# Heavy-chain edits in an antibody Fv modelled against inosine 5-monophosphate dehydrogenase

The binder covered a mostly helical surface of inosine 5-monophosphate dehydrogenase from Planctomycetota, where a hydrophobic patch lay beside acidic and basic side chains. Every structure and outcome here reflects a computational prediction of that interface, not a laboratory measurement.

Target sequence: MKMGLYENMRTETVGRLALRDPVVVQENATIRDAVTAMRKNKLGCAIVLDRNRVPQGLFPESELTQLLSKNSAVVNEPISKHLKKDWPTVKITDPIARVLDALESRNVRFLIVVNEDGQLAGLTGQKGLMEYVAEHFPGQVNVQRIGGNPYPVDREGA

Starting Fv: VH: QVELVQSGAEVKKPGESLKISCKGSGYLSNFLLFGWVRQAPGKGLEWMGEIFLISSEIEYSPSFQGQVTISADKSISTAYLQWSSLKASDTAMYYCARIYLKDGYFAYWGQGTLVTVSS VL: DIALTQPASVSGSPGQSITISCTGTSSDIGNGMYLSWYQQHPGKAPKLMIYEASKRPSGVSNRFSGSKSGNTASLTISGLQAEDEADYYCSSYDESHRVTVFGGGTKLTVL

Numbering runs sequentially along each chain, without an antibody scheme. Binder residues are marked heavy or light, and all others belong to the target.

At the start, CDR-H1 lay against Leu100, Leu103 and the helix bearing Gln126. CDR-H2 covered Leu5 and Tyr6, while CDR-H3 reached from Tyr6 and Arg10 across to Ala97 and Asp101. The light chain added polar contacts with Glu7 and Arg10. Each candidate was made from, and compared with, the best design so far, called the baseline.

## Heavy L28I

Taken on its own, heavy L28I appeared to disfavor predicted binding. In CDR-H1, heavy Leu28 had touched Leu100, Leu103, Glu104 and Gln126. Isoleucine lost Leu100, and hydrophobic contacts with Met9 and Met130 disappeared elsewhere, although heavy Lys74 gained a hydrogen bond to the Gln140 backbone. Branching closer to the backbone may have fitted this surface less well.

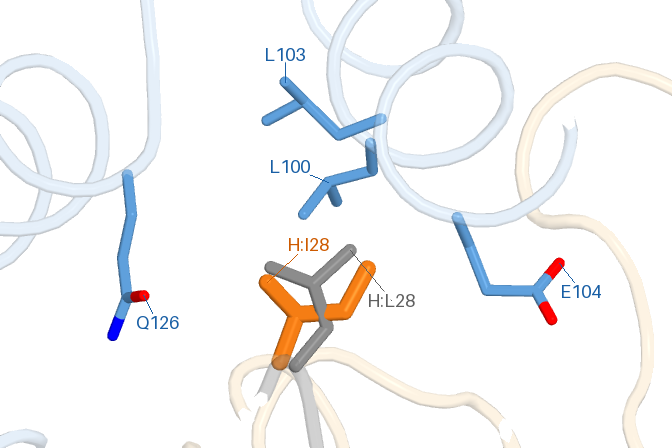
Heavy L28I near target Leu100, Leu103, Glu104 and Gln126 (blue), with the old side chain (gray) overlaid on the pose of the new one (orange). Here and below, any dashes link polar atoms that lie close in one sampled model; the discussion ignores those that don't recur across predictions.

## Heavy E59F

The predicted binding verdict for heavy E59F was an improvement. Heavy Glu59, in CDR-H2, had made no lasting contact with the target, whereas phenylalanine rested against Tyr6. The added ring probably helped bury that tyrosine, extending the interface from an unused position. This candidate became the baseline.

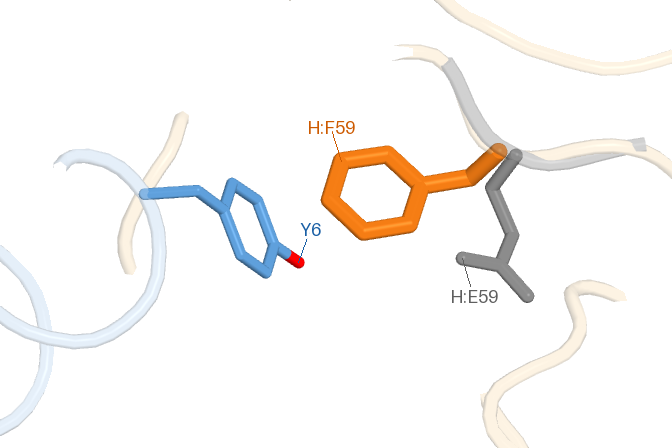
Heavy E59F beside target Tyr6.

## Heavy L101W

The computed affinity of the heavy L101W candidate came out far behind the baseline. In CDR-H3, heavy Leu101 had nestled among Tyr6, Met9, Arg10, Ala97 and Leu100, with its backbone hydrogen-bonded to Arg10 and Asp101. With tryptophan, the binder could not be placed reliably. The indole was probably too large for so enclosed a site.

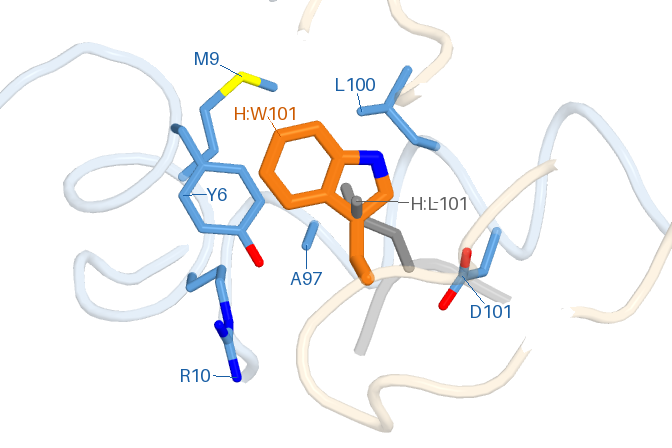
Heavy L101W with target Tyr6, Met9, Arg10, Ala97, Leu100 and Asp101.

## Heavy I54P

If heavy I54P were made, binding would be expected to suffer. Heavy Ile54 had linked CDR-H2 to Val133, but proline only grazed Leu5 and Gln140. Heavy Tyr27 also lost its packing against Gln126 while gaining a hydrogen bond to the Leu103 backbone. Proline's shorter reach or its constraint on the loop could have been responsible.

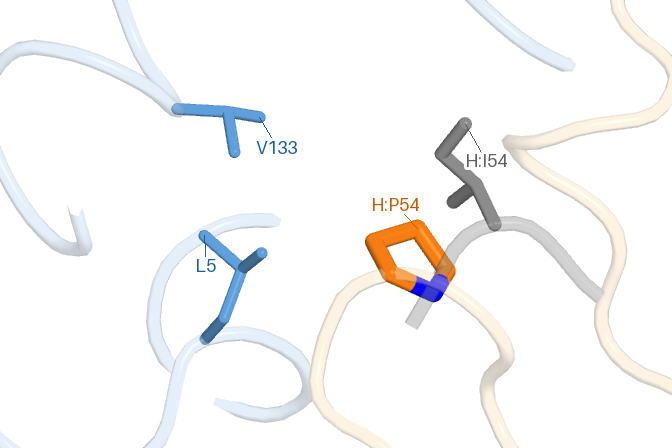
Heavy I54P with target Leu5 and Val133.

## Heavy E57I

By itself, heavy E57I appeared to disfavor modelled binding strongly. Heavy Glu57 of CDR-H2 had lain against Gly4 and Tyr6 and hydrogen-bonded to the backbone of Leu5 and Tyr6. The isoleucine candidate yielded no trustworthy arrangement of the complex. A carboxylate suits the exposed amides at the start of a helix, and losing that pairing plausibly removed an anchor.

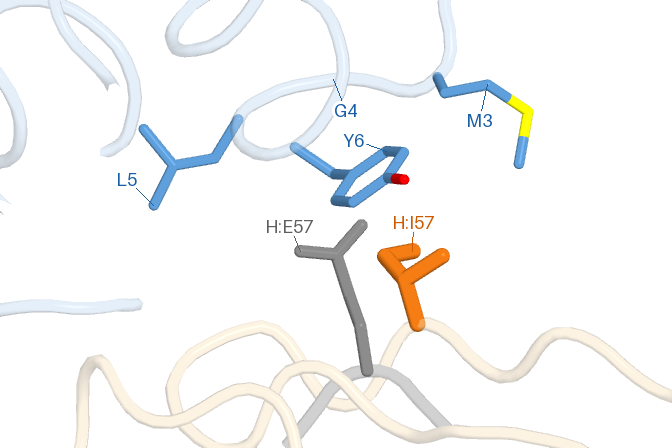
Heavy E57I with target Met3, Gly4, Leu5 and Tyr6.

## Heavy L101V

For heavy L101V, the computed verdict was weaker binding. Valine preserved the backbone hydrogen bonds to Arg10 and Asp101 and still met Tyr6, Ala97 and Leu100, but lacked leucine's packing against Met9 and Arg10. Being one carbon shorter, it seemed to underfill the site.

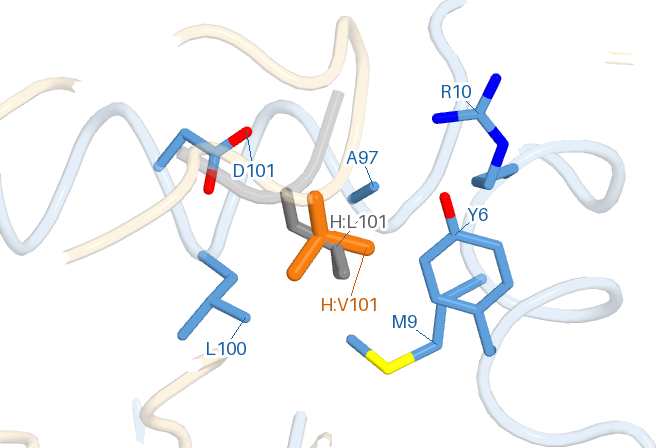
Heavy L101V with target Tyr6, Met9, Arg10, Ala97, Leu100 and Asp101.

## Heavy F52W

Set against the baseline, the predicted affinity of heavy F52W fell far behind. Tryptophan at this CDR-H2 position touched Leu5, Tyr6 and Met9, just as phenylalanine had, and heavy Tyr27 even gained a hydrogen bond to Gln126. The contacts did not explain the loss, though the larger ring may have strained the fit.

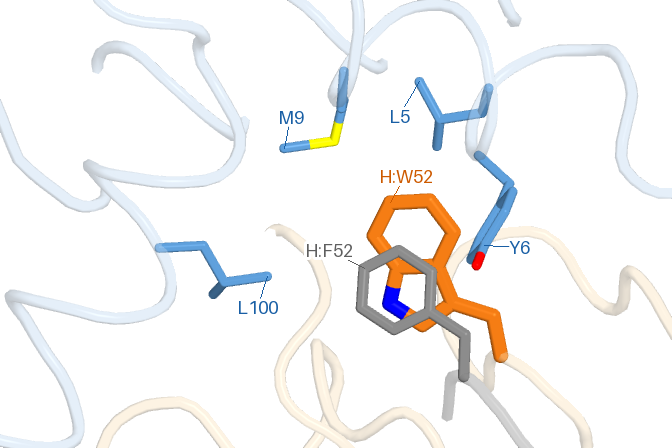
Heavy F52W with target Leu5, Tyr6, Met9 and Leu100.

## Heavy K102H

If heavy K102H were made, binding would be expected to improve. Histidine kept this CDR-H3 position's backbone hydrogen bonds to Arg10 and Asp101 and its contacts with Pro95 and Ala97. It also leaned on Arg98, and the backbone of heavy Asp103 gained a hydrogen bond to Asp101. A largely neutral ring may have suited the nearby target arginines better than a positively charged lysine. The edit joined heavy E59F in the baseline.

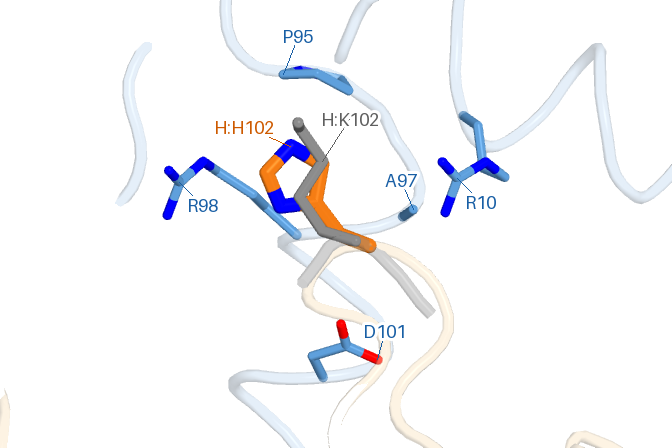
Heavy K102H with target Arg10, Pro95, Ala97, Arg98 and Asp101.

## Heavy S55D

Considered alone, heavy S55D appeared to weaken predicted binding. Like serine, aspartate touched Leu5 from CDR-H2, and it added a hydrogen bond to that residue's backbone. However, neighboring heavy Ile54 shifted from Val133 to Leu5. The new bond may not have repaid this rearrangement or the cost of stripping water from a carboxylate.

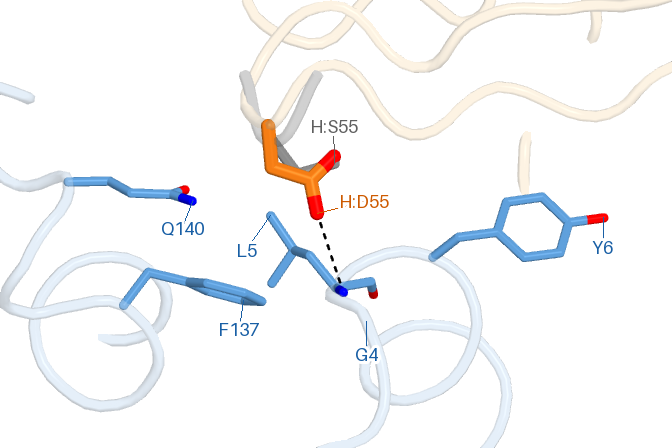
Heavy S55D with target Gly4, Leu5, Tyr6, Phe137 and Gln140.

## Heavy Y100L

The modelled verdict for heavy Y100L was that binding held roughly steady. Heavy Tyr100 of CDR-H3 had spanned Asp101, Glu104 and Ser105, whereas leucine reached only Asp101. The ring's wider coverage of this polar stretch apparently contributed little. The baseline kept its tyrosine.

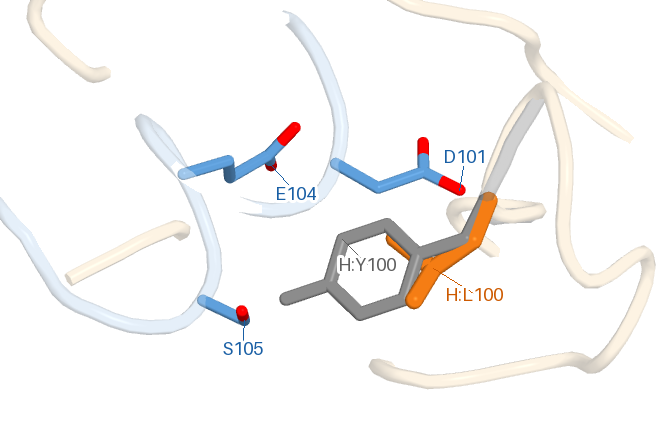
Heavy Y100L with target Asp101, Glu104 and Ser105.

## Heavy L101K

In predicted affinity, the heavy L101K candidate trailed the baseline by a wide margin. Leucine had bridged the helix carrying Tyr6 and Met9 and the one carrying Ala97 and Leu100, but lysine gave no dependable binding geometry. A positive charge was probably poorly tolerated in a largely nonpolar pocket bordered by Arg10.

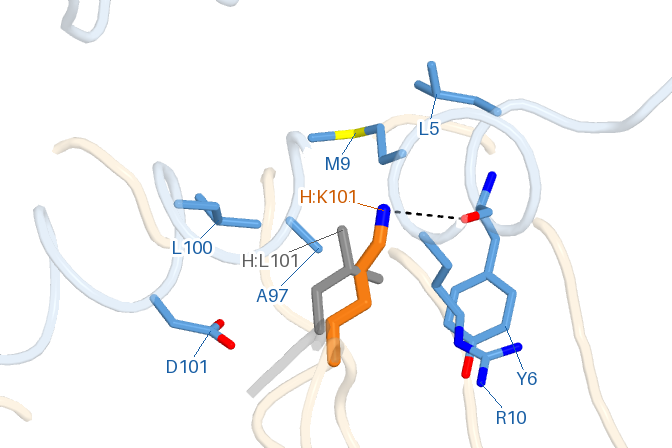
Heavy L101K with target Leu5, Tyr6, Met9, Arg10, Ala97, Leu100 and Asp101.

## Heavy L101F

Were heavy L101F made, predicted binding would be severely compromised. Phenylalanine retained most of leucine's contacts but no longer packed against Arg10. Backbone hydrogen bonds from heavy His102 to Arg10 and from heavy Asp103 to Asp101 also disappeared. The ring may have displaced the adjoining loop, suggesting that this pocket selected for shape as well as hydrophobicity.

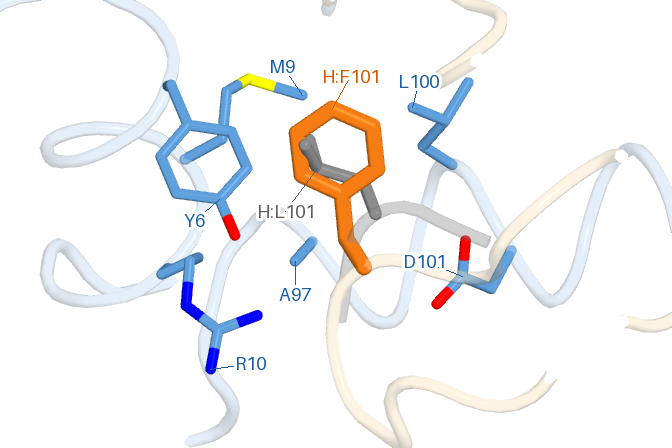
Heavy L101F with target Tyr6, Met9, Arg10, Ala97, Leu100 and Asp101.

## Heavy F52I

In isolation, heavy F52I appeared to disfavor computed binding. Isoleucine kept Tyr6 but gave up Leu5 and Met9. Elsewhere, heavy Leu28 lost Gln126 and heavy Leu101 lost Leu100. Together with the tryptophan result, this suggested that a single flat ring offered enough reach without excess bulk.

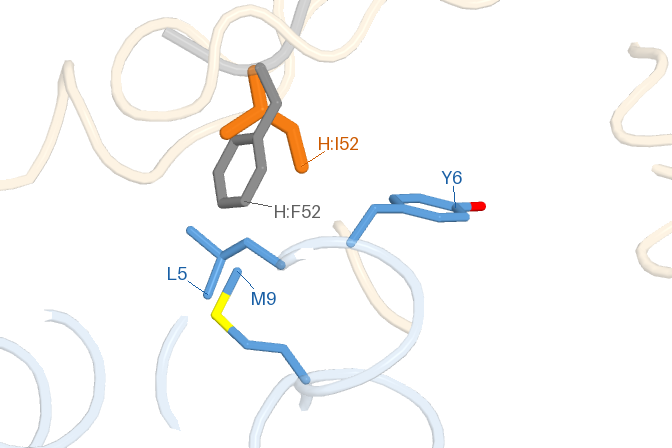
Heavy F52I with target Leu5, Tyr6 and Met9.

## Heavy G104R

For heavy G104R, the predicted verdict was stronger binding. Heavy Gly104 in CDR-H3 had not engaged the target consistently. Arginine hydrogen-bonded to Tyr6 and lay against Arg10, bringing like charges together. The new contacts apparently outweighed any repulsion, perhaps because light Glu95 offset the charge of Arg10. The edit was carried into the baseline.

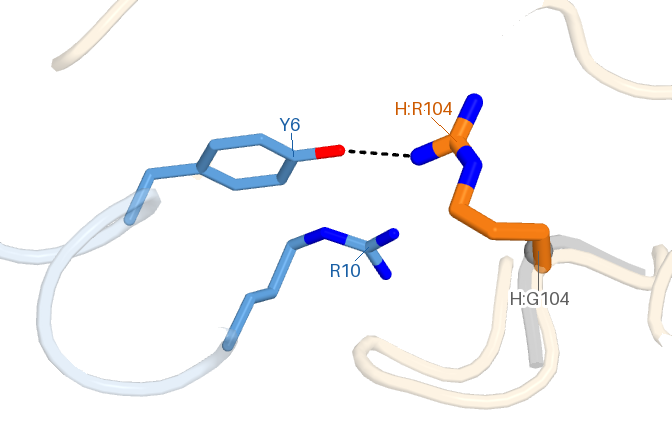
Heavy G104R with target Tyr6 and Arg10.

## Heavy L32E

The modelled affinity of heavy L32E came out about even with the baseline. Heavy Leu32 of CDR-H1 had touched Leu100 and Glu104. Glutamate lost that packing and placed its negative charge near Glu104, while heavy Ile54 lost Met130. These seemingly unfavorable changes did not account for the neutral outcome, and the edit was not retained.

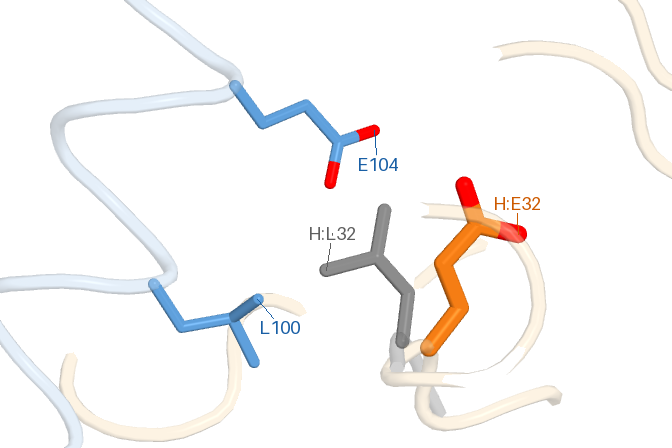
Heavy L32E with target Leu100 and Glu104.

## Heavy Y100R

If heavy Y100R were made, binding would be expected to stay much the same. Arginine covered Asp101, Glu104 and Ser105 as tyrosine had and formed a salt bridge with Glu104, while heavy Arg98 gained one with Asp101. Meanwhile, light Glu95 approached the like-charged Glu7, and heavy Ile54 lost Met130. These changes may have cancelled, or the salt bridges may have offered little over contact with water. Tyrosine stayed in the baseline.

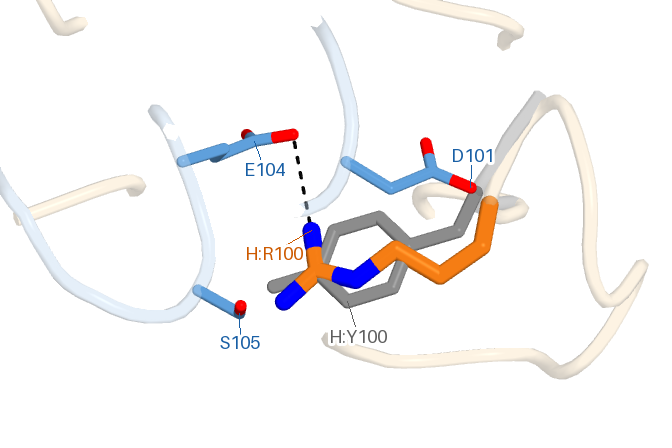
Heavy Y100R with target Asp101, Glu104 and Ser105.

## Heavy F59M

Taken on its own, heavy F59M appeared neutral for predicted binding. Methionine replaced phenylalanine against Tyr6, heavy Glu57 gained packing with Leu5, and heavy Leu101 lost packing with Arg10. Nonpolar cover for Tyr6 thus seemed to matter more than aromaticity at this position. The baseline was unchanged.

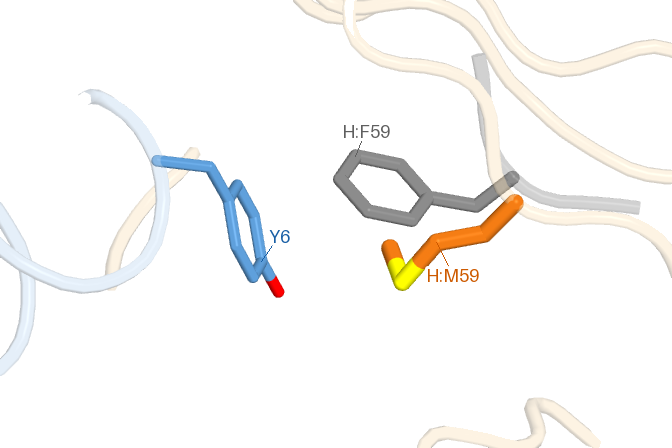
Heavy F59M beside target Tyr6.

## Heavy E59F/K102H/G104R

The best design carried heavy E59F/K102H/G104R. It was predicted to bind far better than the starting Fv, and its interface was modelled with confidence.

Final Fv: VH: QVELVQSGAEVKKPGESLKISCKGSGYLSNFLLFGWVRQAPGKGLEWMGEIFLISSEIFYSPSFQGQVTISADKSISTAYLQWSSLKASDTAMYYCARIYLHDRYFAYWGQGTLVTVSS VL: DIALTQPASVSGSPGQSITISCTGTSSDIGNGMYLSWYQQHPGKAPKLMIYEASKRPSGVSNRFSGSKSGNTASLTISGLQAEDEADYYCSSYDESHRVTVFGGGTKLTVL

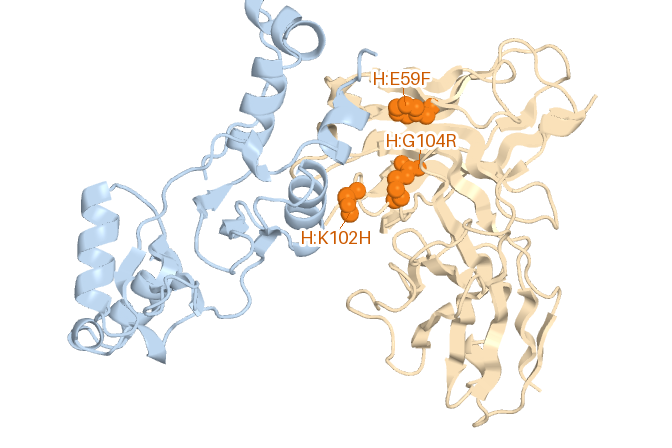
The whole final complex, with the target in pale blue, the binder in pale orange and the heavy E59F/K102H/G104R side chains as orange spheres.

The predictions favored a closely fitted core around target Leu5, Tyr6, Met9 and Leu100. Heavy position 101 called for leucine, with valine faring worse and aromatic or positively charged replacements far worse. Heavy position 52 preferred phenylalanine to both isoleucine and tryptophan, and heavy Glu57 appeared to anchor the target backbone through its carboxylate. Heavy Leu28, Ile54 and Ser55 each outperformed the one alternative tried.

Predicted gains came from the edges of that core: a nonpolar side chain at heavy position 59 to cover Tyr6, histidine at heavy position 102 beside Arg98, and arginine at heavy position 104 to reach Tyr6 and Arg10. Heavy positions 32 and 100 tolerated the changes tried, and extra salt bridges to Asp101 and Glu104 brought no net benefit. Overall, the models favored adding contacts from underused positions while avoiding resized core side chains, charge in the hydrophobic pocket, proline at heavy position 54 and loss of the glutamate that held the target backbone.